User: What surface does this nanobody cover on its target, a DUF433 domain-containing protein from Protofrankia?

Target: MRFTRITVNPAQMGGVPCPRGLRIPVATVVGTIADRMAVGEITSELPELTAEDVREALLFAAEAVREQQLPLLAGA

Starting binder: DVQLVESGGGLVQPGGSLRLSCAASGRPVSSINVGWFRQAPGKAREFVVAILKTGTTLDAVSLEGRFTISRDNAKNTVYLQINSLRPEDTAVYYCASSRIPIYPGQVNESLFRYWGQGTLVTVSS

Backbone model:
């Protein structure tokens, strides 16, 4: 992987990507940003994370979305 | 910034029921996720059930639906109803809270910031 802080371990949480082997999924970190939490609030709630972990998690998620085709839901 | 106090633990017979309470202060329970964890003697702490700020509940599949969580916003309290009690349910039960998003299948103690002191439940024949 190009992302030095993101780990994938099949024995941890079913192999979802996590920063530095922490039991905090990348998807959770993305969700905190989507909830409009400031980085300082995120690191206060998850004291094991750093601002760099948050940044790299977002970059990882962006790359994953760019490489994957998601089905579009039919609109009404 | 959240304080949690568990109560309601005690000695119960197998097959019985018990209701635990988690009184919260500092934030409304409607604005946070609240979860119950337990730790049996000599074992790692494990997830039991949670109620998310949205009202959605998440539970550990291995507990076969015997644990029901509810929330009373007026009393700022979360309840854990434990039914069909078994000796293996003997543990210290902890209430914990979190402000971050929590998804099914990804619940673990690292996602919870504030913890109560625990309340002991003993199930004996």

Expert: The binder's CDR3 loop covers target loop residues M13 and R23 to P25, a helical face around G31 and T32, and an acidic patch, E41 and E45, beside hydrophobic L46. Numbering is sequential along each chain, not by an antibody scheme. These structures and all binding effects, however plausible, are computed rather than measured.

User: What does Q106L do in the binder?

Expert: It comes out ahead in the prediction and becomes the current lead. Glutamine lies against target M13 and P25; leucine keeps P25 and reaches V16 instead, while binder Y103 gains target T28. A nonpolar side chain probably suits this hydrophobic patch better than an amide.

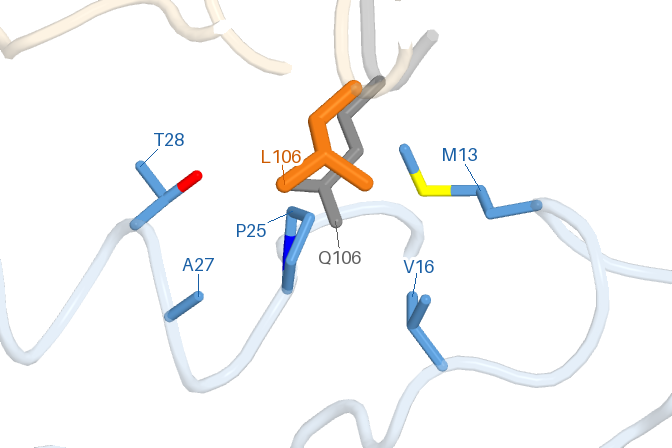
Q106L, with the old side chain gray, the new one orange, and target M13, V16, P25, A27 and T28 blue. In every panel, a dashed line is a polar contact in that particular model; the text counts only contacts that most of the models share.

User: And S110A on top of that?

Expert: The prediction is about level, so serine stays. Either residue rests against target R23, suggesting that the hydroxyl adds little here.

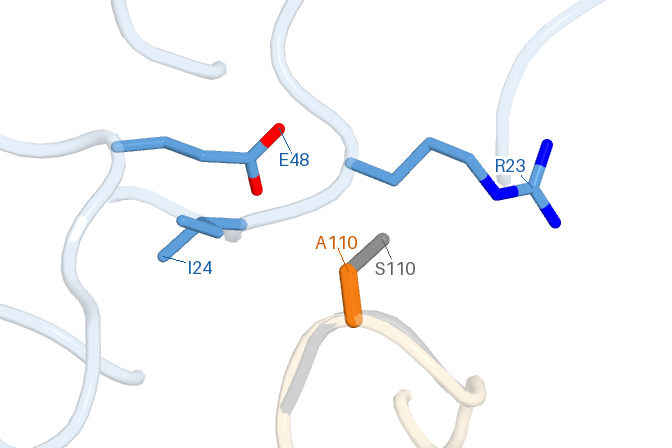
S110A beside target R23, I24 and E48.

User: What about S98P+Y114W?

Expert: This mutant comes out far behind. Both original residues only graze target E45, and the edited binder cannot be placed reliably. Proline or the larger ring may disturb the base of CDR3, but neither is tested alone.

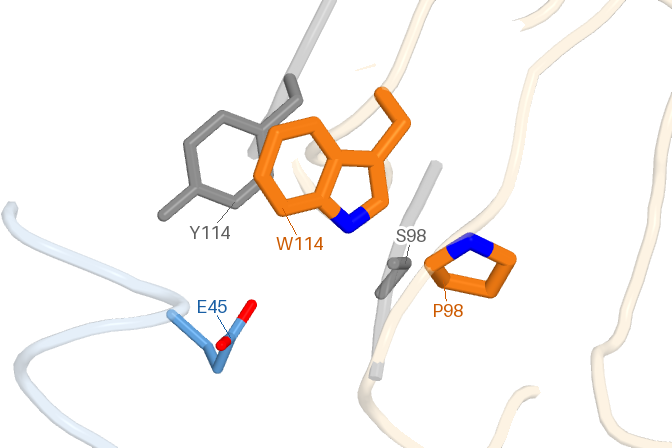
S98P+Y114W near target E45.

User: How does P101V fare?

Expert: It roughly ties with the current lead and is not kept. Valine retains proline's contacts with target G31, T32 and D35 and adds a backbone hydrogen bond to T32. Binder I100 loses target M37 and E45, perhaps offsetting that gain.

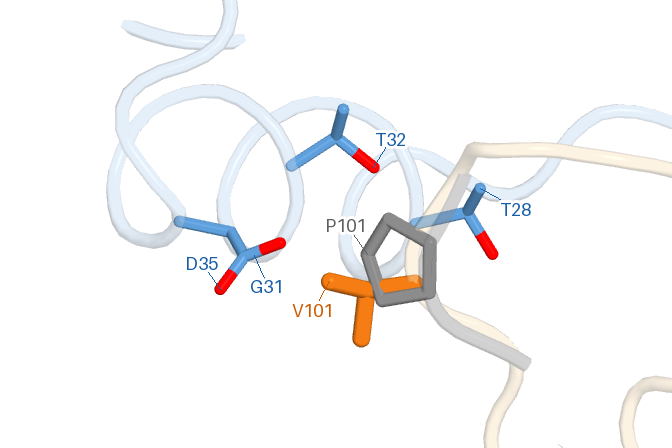
P101V with target T28, G31, T32 and D35.

User: And E109D+L111V?

Expert: The pair falls behind in the prediction. Aspartate turns a marginal contact with target R23 into a salt bridge, but valine gives up leucine's seat on target I24. The lost hydrophobic contact may outweigh the new charge pair.

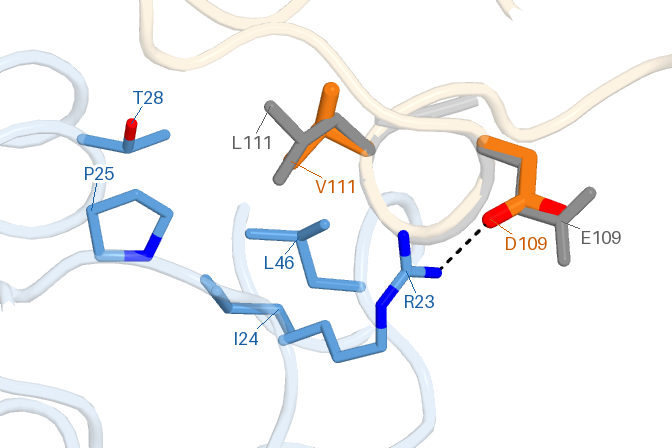
E109D+L111V among target R23, I24, T28 and L46.

User: What happens with N108T?

Expert: It finishes about even, leaving the current lead in place. Threonine still touches target M13 and R23, and hydrogen bonds to R23 where asparagine bonds to that residue's backbone, apparently a fair exchange.

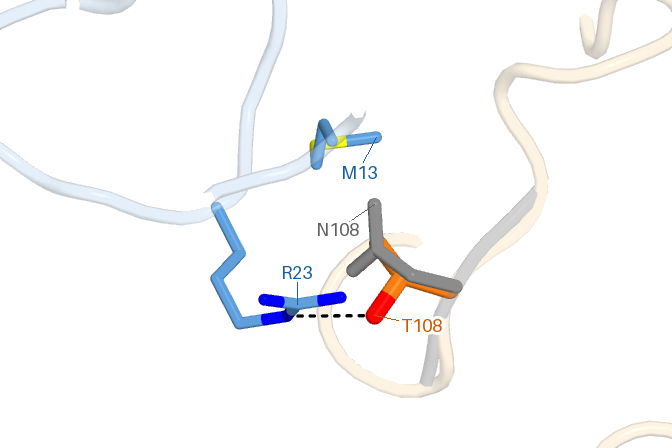
N108T beside target M13 and R23.

User: What about R99H+N108Y?

Expert: That mutant comes out behind. Histidine keeps the backbone hydrogen bond to target E45 but, being shorter and mostly neutral, lacks arginine's salt bridges to E41 and E45. Tyrosine lies against target M13 and P25 without the bond to R23's backbone. Either loss could matter.

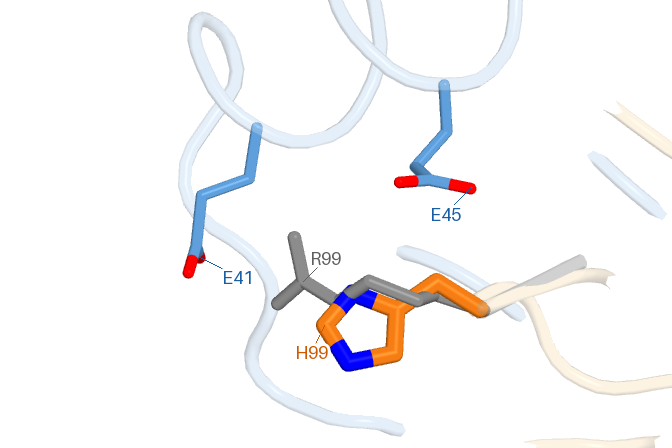
R99H facing target E41 and E45.

User: And P101A?

Expert: The prediction puts it behind. Alanine keeps target G31 and T32 and adds a backbone hydrogen bond to T32, but loses D35, whose salt bridge with binder K53 also goes. Since valine is tolerated, alanine may simply be too small.

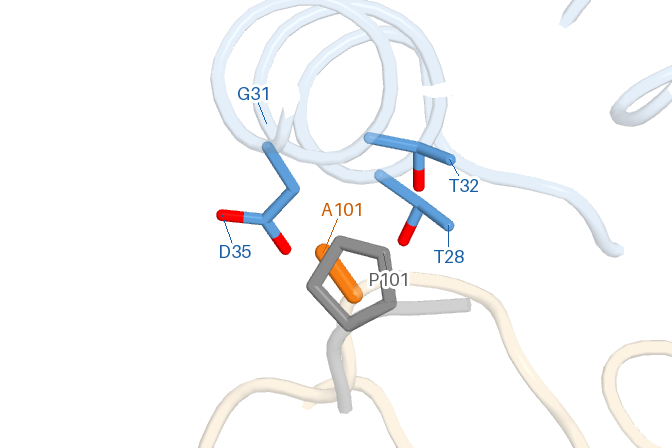
P101A with target T28, G31, T32 and D35.

User: How does N108S do?

Expert: It comes out ahead, making Q106L+N108S the current lead. Serine preserves the contact with target M13 and the hydrogen bond to R23's backbone, while no longer pressing against R23. A smaller polar group may make that bond more comfortably, though the contacts show no clear gain.

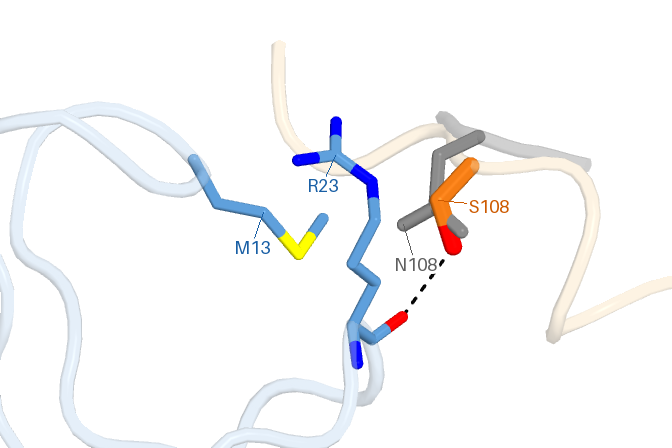
N108S beside target M13 and R23.

User: What about S108I+L111I?

Expert: This lands far behind. Binder I108 has no hydroxyl for the target's R23 backbone, I111 shifts from target I24 to L46, and binder L106 loses target V16. Together, the two beta-branched residues seem to unseat this stretch.

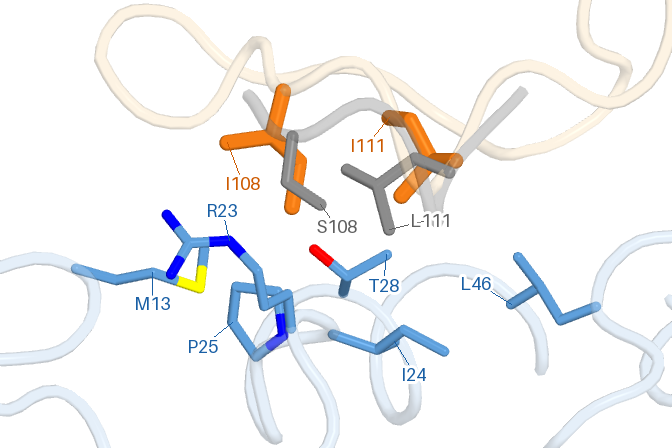
S108I+L111I among target M13, R23, I24, P25 and L46.

User: And Y103R?

Expert: It comes out behind the current lead. Tyrosine leans on target T28, whereas arginine only brushes A27. A flat ring probably covers this uncharged spot better than a flexible, charged chain.

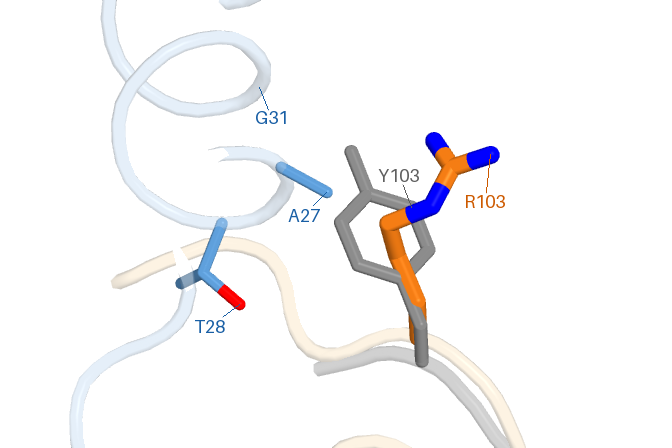
Y103R near target A27, T28 and G31.

User: What does I100L do?

Expert: In the prediction, it drops behind. Leucine keeps target E45 and L46 but trades T32 and M37 for T28, and binder R99 loses its salt bridge to E45. With size unchanged, branching is the likely difference.

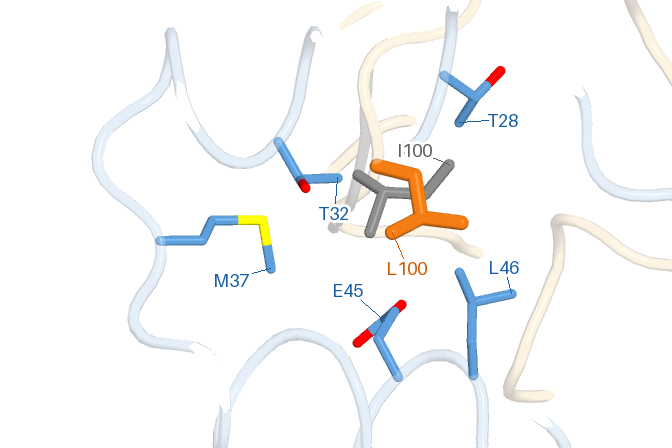
I100L among target T28, T32, M37, E45 and L46.

User: And I100P?

Expert: That is about a draw, so it is not adopted. Proline loses target M37 but holds T32, E45 and L46, suggesting that M37 is dispensable for this position.

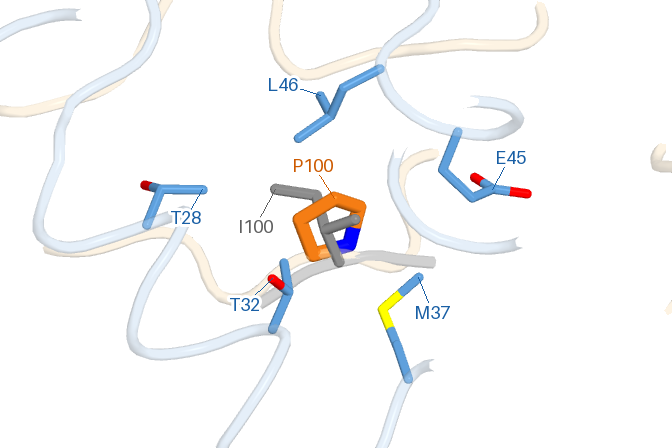
I100P among target T28, T32, M37, E45 and L46.

User: How about S108E+R113N?

Expert: The mutant ends up far behind. Glutamate forms a salt bridge with target R23 but forfeits the bond to its backbone. Asparagine hydrogen bonds to target E45, giving up arginine's reach to P47 and the S44 backbone. Both edits also make the binder more negative, possibly a drawback near the acidic patch.

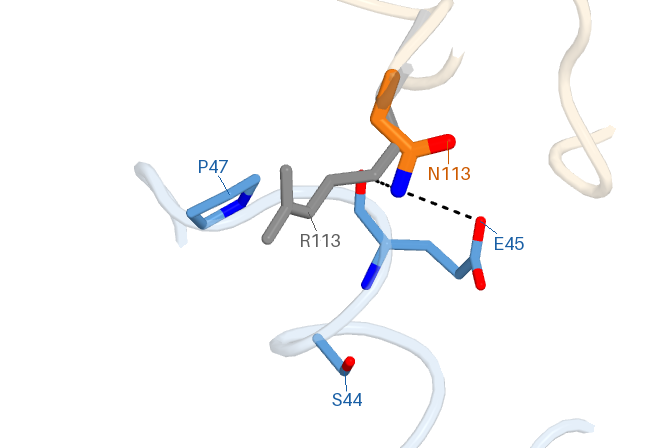
R113N beside target S44, E45 and P47.

User: What about L111P?

Expert: It comes out far behind. Leucine sits against target I24, whereas proline yields no dependable model of the complex. It may both remove that contact and distort the loop.

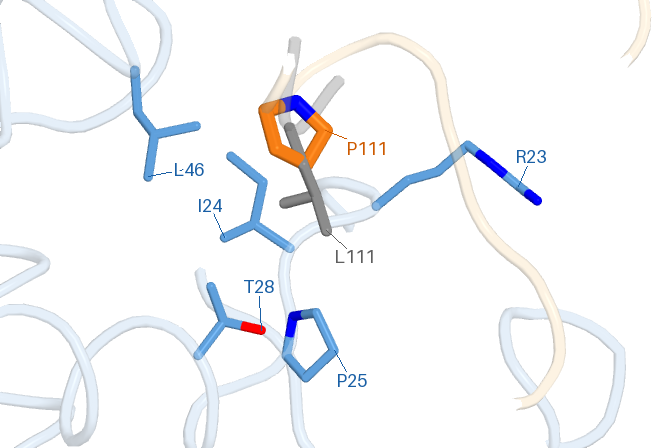
L111P near target R23, I24, P25, T28 and L46.

User: And S108G+L111Y?

Expert: The prediction leaves this far behind too, with the binder's placement uncertain. Glycine removes the hydroxyl available to target R23, and tyrosine may crowd target I24, but their effects cannot be separated.

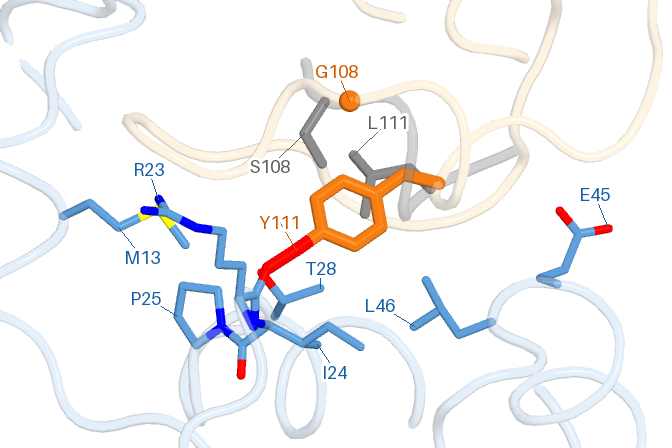
S108G+L111Y among target M13, R23, I24, P25 and L46.

User: How does R113V fare?

Expert: It falls behind. Valine still touches target E45 but misses P47 and the S44 backbone, and binder R99 loses its salt bridge to E45. Arginine's length and hydrogen bonding appear useful here.

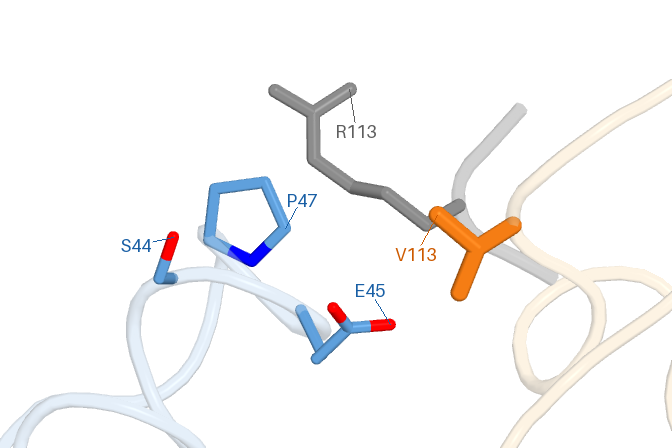
R113V beside target S44, E45 and P47.

User: What about K53R+I100V?

Expert: This pair comes out ahead, and both edits join the current lead. In CDR2, arginine forms a salt bridge with target D35, which lysine only skims in the preceding lead. Valine keeps target T32 and L46 and exchanges M37 and E45 for T28. Binder P101 gains a backbone hydrogen bond to T28, while Y103 moves from T28 to A27. Either edit, or both, could be responsible.

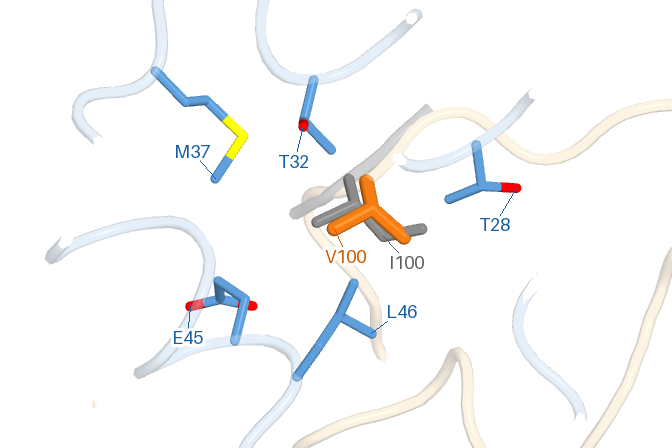
I100V among target T28, T32, M37, E45 and L46.

User: And P101V in this new setting?

Expert: Again it comes out about level, so proline stays. Valine keeps target T28, G31 and T32, adding D35 and a backbone hydrogen bond to T32. The contacts don't explain why this brings no advantage.

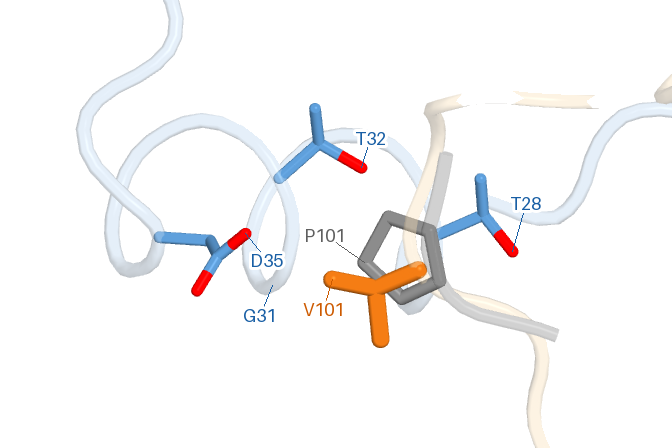
P101V with target T28, G31, T32 and D35.

User: Which design is best overall?

Expert: K53R+I100V+Q106L+N108S, which comes out far ahead of the start in the prediction, with a confidently modelled interface.

Its sequence: DVQLVESGGGLVQPGGSLRLSCAASGRPVSSINVGWFRQAPGKAREFVVAILRTGTTLDAVSLEGRFTISRDNAKNTVYLQINSLRPEDTAVYYCASSRVPIYPGLVSESLFRYWGQGTLVTVSS

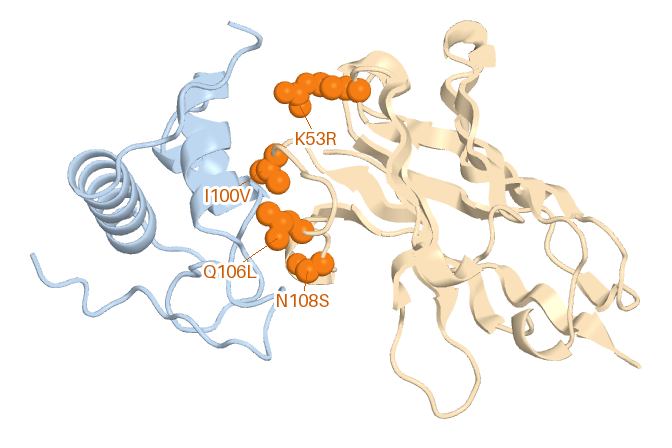
The final complex, target pale blue and binder pale orange, with side chains that differ from the start as orange spheres.

User: So what does this target want from a binder?

Expert: The predictions favor well-fitted hydrophobic side chains bordered by arginines. Binder L106 covers target V16 and P25, binder L111 covers target I24, and a compact residue at binder position 100 meets target T32 and L46. Proline or valine at 101 and tyrosine at 103 suit the target helix, and serine at 108 bonds to the target's R23 backbone. Binder arginines at 53, 99 and 113 serve target D35, the E41 and E45 pair, and the S44 backbone, respectively, although 53 and 99 are tested only in paired edits.

They disfavor replacing binder L111 or R113, and introducing leucine at 100, alanine at 101 or arginine at 103. Paired edits also caution against bulky residues at 108 and changes at the base of CDR3.